# An antibody Fv against ferrous iron transport protein A

The target was ferrous iron transport protein A from Chloroflexota: MQQVVPREVADGSEQPQQSLTDLRPGACGRVTHIAAACQGSERRRLMDLGIVPGTLITVEMRSPAGNPTAYRVRGALIALRQEQARFVGVVALQEGAYNE

The starting Fv, numbered sequentially along each chain (H: heavy, L: light, target residues unprefixed), was: VH: DVQLQESGPSLVKPSQTLSLTCSVTGDSISSNLWSWIRKFPGNRLEYMGYVYSGGRTEYNPSLKSRISITRDTSKNQYYLDLNSVTTEDTATYYCANEDLDYWGQGTLVTVSA VL: DIVLTQSPATLSVTPGNSVSLSCRASQSIYILLHWYQQKSHESPRLLIKYASKSESGIPSRFSGSGSGTDFTLSINSVETEDFGMYFCQQSLTIPWTFGGGTKLEIK

Structure prediction before any mutation:
């Protein structure tokens, strides 16, 4: 499944804007969209978790393999695997919040 | 292609509830986010809110006490109810999809005694 | 609420000339700025997403630039069908907000 994610530079820093998987632990991002490639029950499941445009998500912790990762969404701790989290477009709210 | 069509009354009296329907074809409303926007005389656009999975909503705080957005997935329709209207609610009302790249044609609602 | 200030309010141009429309945000919205065209008796039409990404079917004479607080919509060699209203919109925070618009009219 191919993910379509905006690759635009965030916040004048010239760093690429990426999906939720591109945020480093402890970083905070705001959801911009769910990728068009994510449709049907998969998309609905993300929305059921409160992952919709405008939602704030914090990366709480990452497993040793980086998959799954725990995110805080609307006060709840949610585990997402990379194949789910890649569909979630974000903009980082802090300088240097993306994995480099 | 997604198509959206607003329907409802064009005239509403002050203090009444403004109720509109958006009929959606070409996509299911159950897995996406669906918006209401209005345009006042003088070309000012205001985002009103959206409804999404489970009937959950996010509203413009300026409307929070008066607005309700609901949906009926079996009819592929979603709805706007705006309570206690005044003449300041006279506007063209649009429904639109998540990315705001598909809009209905708009329906003018006049609030007048 | 994030305020978007568009300038100028009205822009008169002779077809064939190029113009730039400005949108300034009251705080950084990163690249979460989108541009719409609205002609008389029509619904808004999305032209540009994420400051600079052109929508499918939009003529190449339209382009967007900017990030942070200052954004520009450029129209190279304006054509007669381009006259109408142009709005910017931010999608960083709820409520999403629109600018007051720029009217592009024939000189």
């Amino acid at each position: 499944m191919q993910q379509v994610v905006p690759r635009e530079v965030a916040d004048g820093s010239e760093q690429p804007q990426q999906s939720l998987t591109d945020l480093r632990p402890g970083a905070c991002g705001r959801v911009t969209h769910i990728a068009a490639a994510c449709q049907g029950s998969e998309r609905r499941r993300l929305m059921d978790l409160g992952i919709v445009p405008g939602t704030l998500i914090t990366v709480e912790m990452r497993s040793p393999a980086g998959n799954p990762t725990a995110y805080r969404v609307r006060g709840a701790l949610i585990a997402l695997r990379q194949e789910q989290a890649r569909f979630v477009g974000v903009v980082a709210l802090q300088e240097g919040a993306y994995n480099e | 292609d997604v198509q959206l069509q607003e329907s409802g009354p064009s005239l509403v009296k002050p203090s009444q509830t403004l109720s509109l329907t958006c009929s959606v074809t070409g996509d299911s409303i159950s897995s996406n986010l669906w918006s209401w926007i209005r345009k006042f005389p003088g070309n000012r656009l205001e985002y009103m809110g959206y409804v999404y999975s489970g009937g959950r909503t996010e509203y413009n705080p300026s409307l929070k006490s008066r607005i309700s957005i609901t949906r009926d997935t079996s009819k592929n329709q979603y709805y706007l109810d705006l309570n206690s209207v005044t003449t300041e609610d006279t506007a063209t009302y649009y429904c639109a999809n998540e990315d705001l790249d598909y809009w209905g044609q708009g329906t003018l609602v006049t609030v007048s005694a | 609420d994030i305020v978007l200030t568009q300038s100028p309010a009205t822009l008169s141009v002779t077809p064939g000339n190029s113009v730039s429309l400005s949108c300034r945000a009251s705080q950084s919205i990163y690249i979460l700025l989108h541009w719409y065209q609205q002609k008389s008796h029509e619904s808004p039409r999305l032209l540009i997403k994420y400051a600079s990404k052109s929508e499918s079917g939009i003529p190449s004479r339209f382009s967007g630039s900017g990030s942070g607080t200052d954004f520009t919509l450029s129209i190279n060699s304006v054509e007669t069908e381009d006259f109408g209203m142009y709005f910017c919109q931010q999608s960083l925070t709820i409520p999403w907000t629109f600018g007051g618009g720029t009217k592009l009219e024939i000189k």

However plausible, the structures and binding effects described here were all predicted, not measured.

## Trial 1

H:Leu33Ile, H:Tyr50Ser and H:Glu98Leu were made together. H:Leu33 had rested on Pro53, H:Tyr50 had touched Val52 and hydrogen-bonded to the Pro53 backbone, and H:Glu98 had formed a salt bridge with Arg43. By the model's reckoning, the variant was a far weaker binder than the starting design, which remained the current lead. No reliable pose emerged. Depriving Arg43 of its counter-charge was one plausible cause among several.

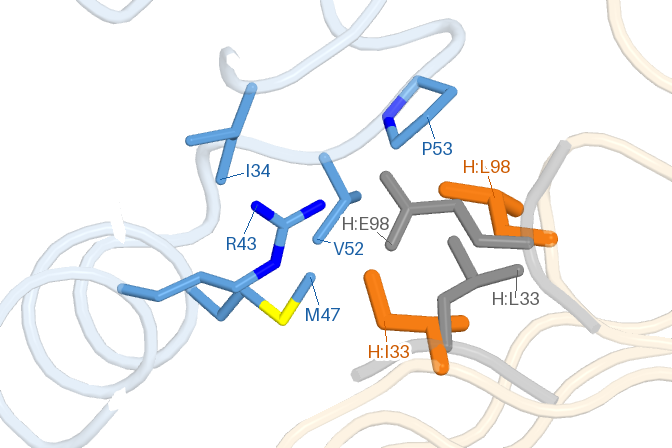
H:Glu98Leu and H:Leu33Ile laid onto the earlier pose, with old side chains gray, new ones orange, and target residues, including Arg43 and Pro53, blue. Each close-up shows one of several predicted models, with close polar atoms joined by dashes; the description keeps to bonds found in a majority of the models.

## Trial 2

H:Tyr50Ile, H:Tyr52Lys and L:Tyr30His replaced tyrosines that had met, respectively, Val52 and Pro53, Met47 and Val52, and Val91. The variant was predicted to be a much worse binder than the current lead and was dropped. Its placement was uncertain, but these nonpolar surfaces probably suited aromatic rings better than smaller or charged groups.

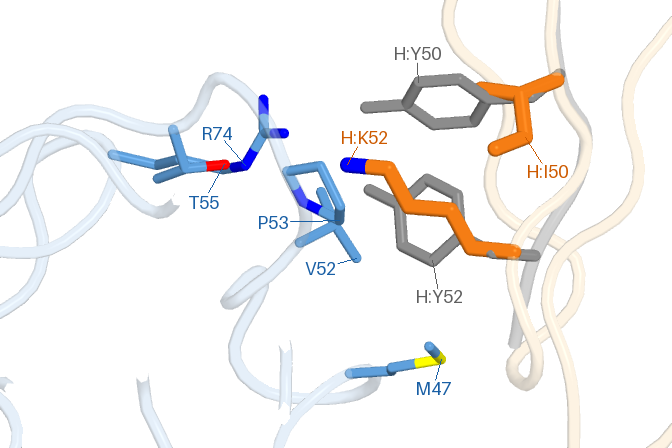
H:Tyr52Lys and H:Tyr50Ile laid onto the earlier pose beside Met47, Val52 and Pro53.

## Trial 3

Here H:Ser31Asp was examined, at a CDR-H1 serine lying against Arg44. Predicted binding was essentially unaffected, and the serine stayed. In a shifted pose, the aspartate made a salt bridge with Arg44, and its backbone hydrogen-bonded to Arg43. The cost of stripping water from the charges may have offset these gains.

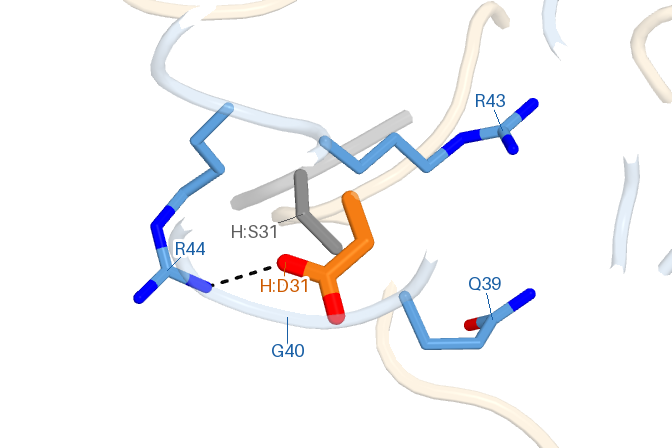
H:Ser31Asp with Gly40, Arg43 and Arg44.

## Trial 4

H:Ser31His, L:Leu32His and L:Leu92Glu altered the serine beside Arg44, the leucine on Thr32 and Val91, and the leucine on Arg30. The combination seemed to hurt modelled binding badly and was discarded. No dependable pose was available to explain this, although making both leucines polar may have spoiled their packing against the target's strands.

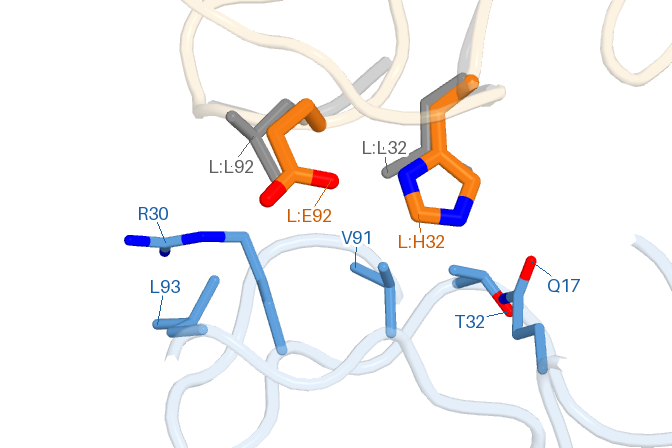
L:Leu32His and L:Leu92Glu laid onto the earlier pose near Arg30, Thr32 and Val91.

## Trial 5

H:Leu33Phe enlarged the CDR-H1 residue resting on Pro53. The variant's computed affinity was far lower than that of the current lead, so leucine was retained. The complex could not be modelled with confidence. Since both side chains are hydrophobic, the ring's bulk or shape was the likely problem.

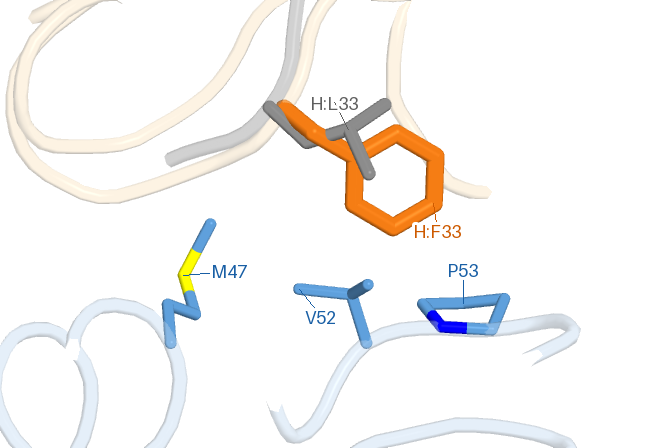
H:Leu33Phe with Met47, Val52 and Pro53.

## Trial 6

H:Asn32Asp, L:Leu32Phe and L:Trp96Phe changed a hydrogen-bond partner of Arg43, the leucine on Thr32 and Val91, and the tryptophan against Pro53. With these in place, the Fv was predicted to bind much more loosely, and the current lead stood. No trustworthy pose resulted. Crowding at L:32 or reduced cover over Pro53 could have contributed.

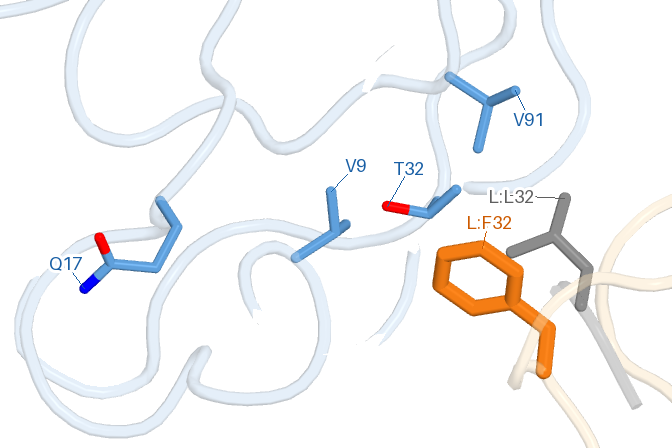
L:Leu32Phe with Gln17, Thr32 and Val91.

## Trial 7

H:Tyr52His and L:Thr93Asn replaced the ring on Met47 and Val52 and the threonine against Arg30. The model judged the variant a far weaker binder than the current lead, and it was set aside. Its binding geometry was unresolved, but both mutations reduced nonpolar surface, which may have weakened packing.

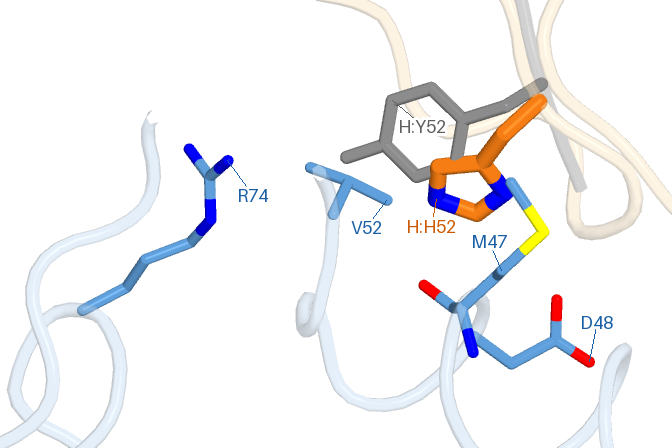
H:Tyr52His with Met47, Asp48 and Val52.

## Trial 8

H:Ser53Asn lengthened a CDR-H2 residue that had touched Met47 and hydrogen-bonded to Asp48. The variant was predicted to be about as good a binder as the current lead and was not adopted. Asparagine kept both contacts and added a hydrogen bond to the Arg44 backbone, while the pose shifted and L:Ile31 met Val4. These extra contacts left the unchanged result unexplained.

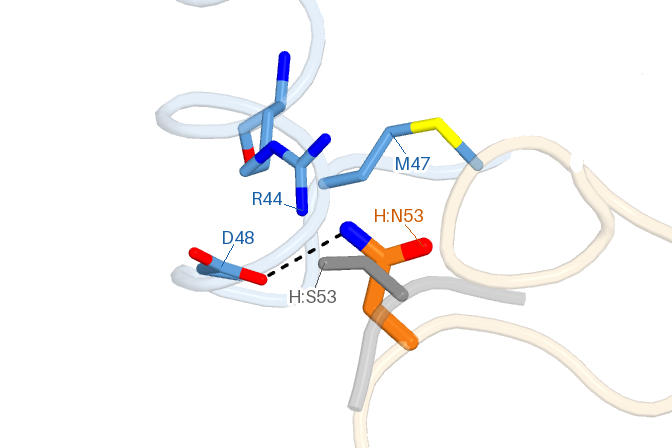
H:Ser53Asn with Arg44, Met47 and Asp48.

## Trial 9

Here H:Ser31Asp was paired with L:Thr93Ile, at positions that had touched Arg44 and Arg30, respectively. Predicted binding was enhanced, and the variant became the current lead. The pose shifted, with H:Asp31 touching Gly40 and pairing with the charge of Arg44, and L:Ile93 lying against Arg30. Because the aspartate alone had been neutral, the gain apparently needed the isoleucine, perhaps as a better match for the arginine's aliphatic stem.

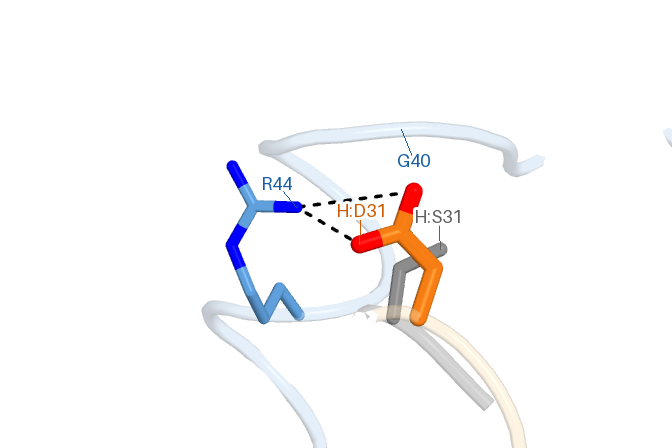
H:Ser31Asp with Gly40 and Arg44.

## Trial 10

L:Leu92Phe changed the neighbouring CDR-L3 residue, which had also leaned on Arg30. It seemed to help modelled binding and was carried forward. Phenylalanine kept that contact and reached the target's Leu93, suggesting that the broader ring covered more nonpolar surface.

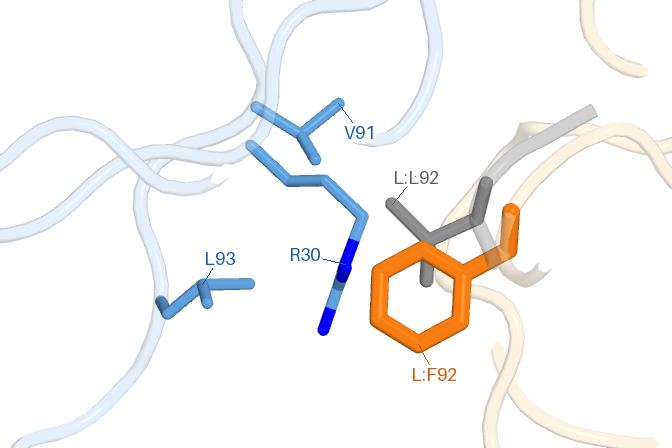
L:Leu92Phe with Arg30, Val91 and Leu93.

## Trial 11

H:Ser53Gln, L:Tyr30Trp and L:Tyr50Leu were combined. In the current lead, the serine had contacted Met47 and Asp48, L:Tyr30 had rested on Leu93, and L:Tyr50 had only grazed Thr32 and His33. Computed affinity was far lower, and none of the mutations was kept. With no credible pose, the cause remained open, though the larger residues at H:53 and L:30 may have fitted poorly.

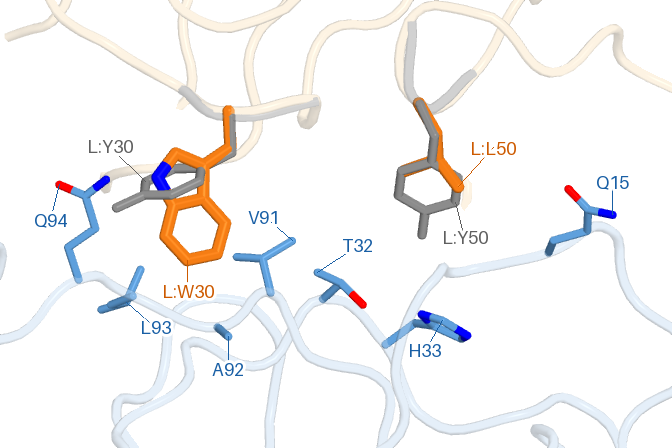
L:Tyr30Trp and L:Tyr50Leu laid onto the earlier pose near Thr32, His33 and Leu93.

## Trial 12

H:Asp31Thr removed the aspartate that had formed a salt bridge with Arg44 and hydrogen bonds with Gly40 and Arg43. With threonine installed, the Fv was expected to bind more loosely, so aspartate stayed. The pose moved, and the residue retained only packing against Gly40. The lost polar contacts probably mattered in this background, although serine had earlier matched aspartate, so threonine's branched shape may also have been unfavorable.

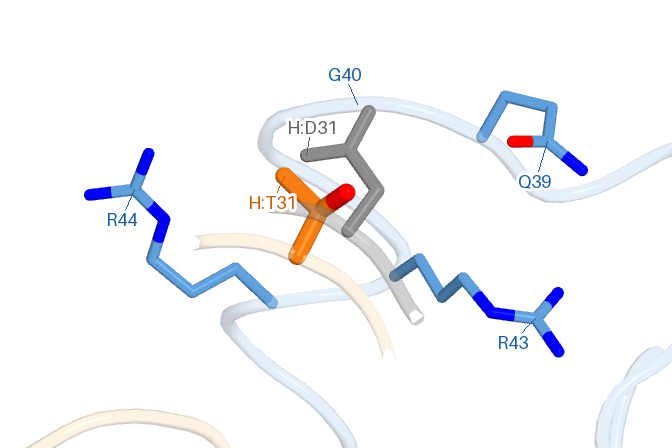
H:Asp31Thr with Gly40, Arg43 and Arg44.

## Trial 13

H:Tyr50Ser and H:Ser53Tyr replaced a ring that by now only brushed Val52 and Pro53, and the serine that touched Met47 and hydrogen-bonded to Asp48. By the model's estimate, the variant was a far weaker binder, and the current lead held. H:Ser50 made no lasting contact, and H:Tyr53 lay against Arg44 and Asp48 without the hydrogen bond. H:Leu33 lost Pro53, though L:Ile93 gained packing against Arg30. Redistributing bulk within CDR-H2 probably unsettled the heavy chain's fit.

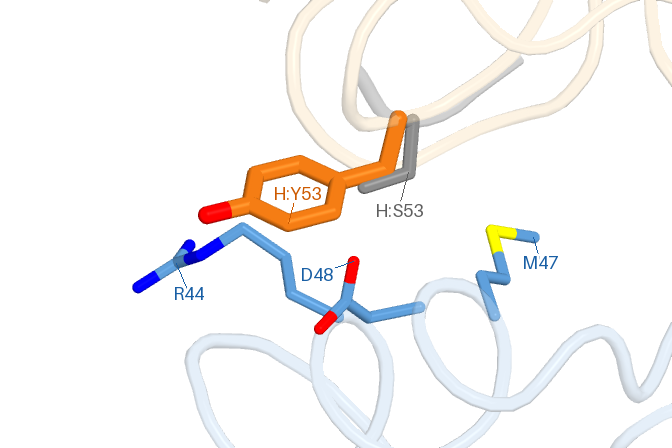
H:Ser53Tyr with Arg44, Met47 and Asp48.

## Trial 14

H:Gly54Lys, L:Leu32Val and L:Ile94Phe were made together. Only the leucine had been in steady contact with the target, at Thr32 and Val91. The variant was predicted to be a far better binder and became the current lead. H:Lys54 formed a salt bridge with Asp48, L:Val32 kept the leucine's partners, and L:Phe94 found no consistent partner. Elsewhere, H:Leu33 gained packing against Met47, L:Phe92 against Val91, and L:Ile93 against Arg30. The new charge pair and closer seating around the smaller valine were both plausible causes, but no mutation was tested alone.

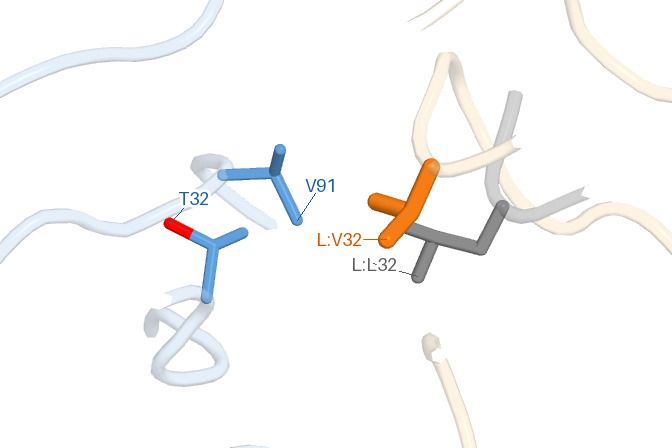
L:Leu32Val with Thr32 and Val91.

## Trial 15

Here H:Asn32Arg and L:Ile93Tyr were examined, replacing the asparagine hydrogen-bonded to Arg43 and the isoleucine on Arg30. Predicted binding was diminished, and neither was retained. H:Arg32 pressed against the like-charged Arg43, L:Tyr93 touched Arg30 and Glu100, and L:Val32 lost Val91. Repulsion between the arginines was a likely factor, though disturbed light-chain packing could have shared the blame.

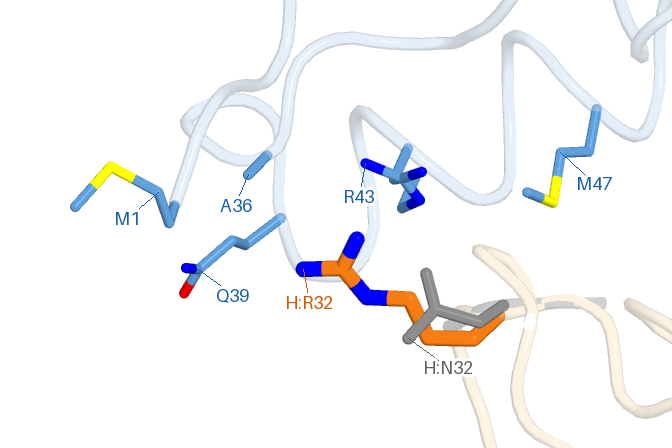
H:Asn32Arg with Gln39, Arg43 and Met47.

## The resulting design and the target's preferences

The best design came from trial 14 and carried H:Ser31Asp, H:Gly54Lys, L:Leu32Val, L:Leu92Phe, L:Thr93Ile and L:Ile94Phe. It was predicted to bind far better than the starting Fv, with a confidently modelled interface.

Its sequence was: VH: DVQLQESGPSLVKPSQTLSLTCSVTGDSISDNLWSWIRKFPGNRLEYMGYVYSKGRTEYNPSLKSRISITRDTSKNQYYLDLNSVTTEDTATYYCANEDLDYWGQGTLVTVSA VL: DIVLTQSPATLSVTPGNSVSLSCRASQSIYIVLHWYQQKSHESPRLLIKYASKSESGIPSRFSGSGSGTDFTLSINSVETEDFGMYFCQQSFIFPWTFGGGTKLEIK

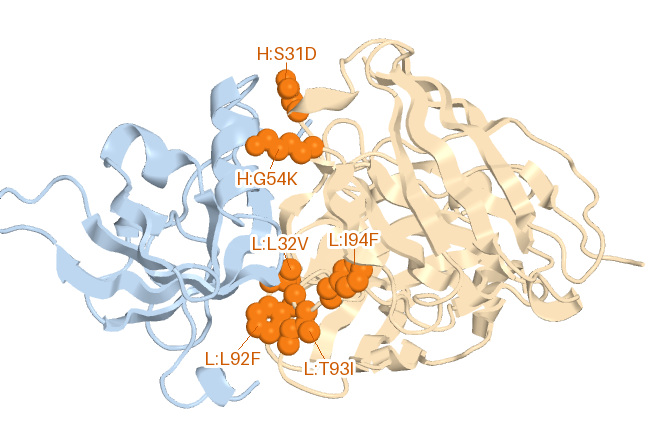
The whole final complex, with the target pale blue, the binder pale orange, and side chains differing from the start as orange spheres.

Along the target's helix, the predictions favored complementary charges and hydrogen bonds. Acidic H:Asp31 and H:Glu98 and neutral H:Asn32 faced Arg43 and Arg44, while basic H:Lys54 and H:Arg56 met Asp48, alongside a small polar residue at H:53.

Over Met47, Val52 and Pro53, they favored the original hydrophobic and aromatic set of H:Leu33, H:Tyr52 and L:Trp96. Around Arg30, Thr32, Val91 and Leu93, they favored a compact aliphatic residue at L:32, phenylalanine at L:92 and isoleucine at L:93, flanked by L:Tyr30 and L:Tyr50.

The clearest changes to avoid were phenylalanine at H:33 and threonine at H:31. On the weaker evidence of combined mutations, the predictions also disfavored a positive charge beside Arg43, large residues at H:53, polar replacements in the light chain's hydrophobic patch, and loss of the CDR-H2 tyrosines.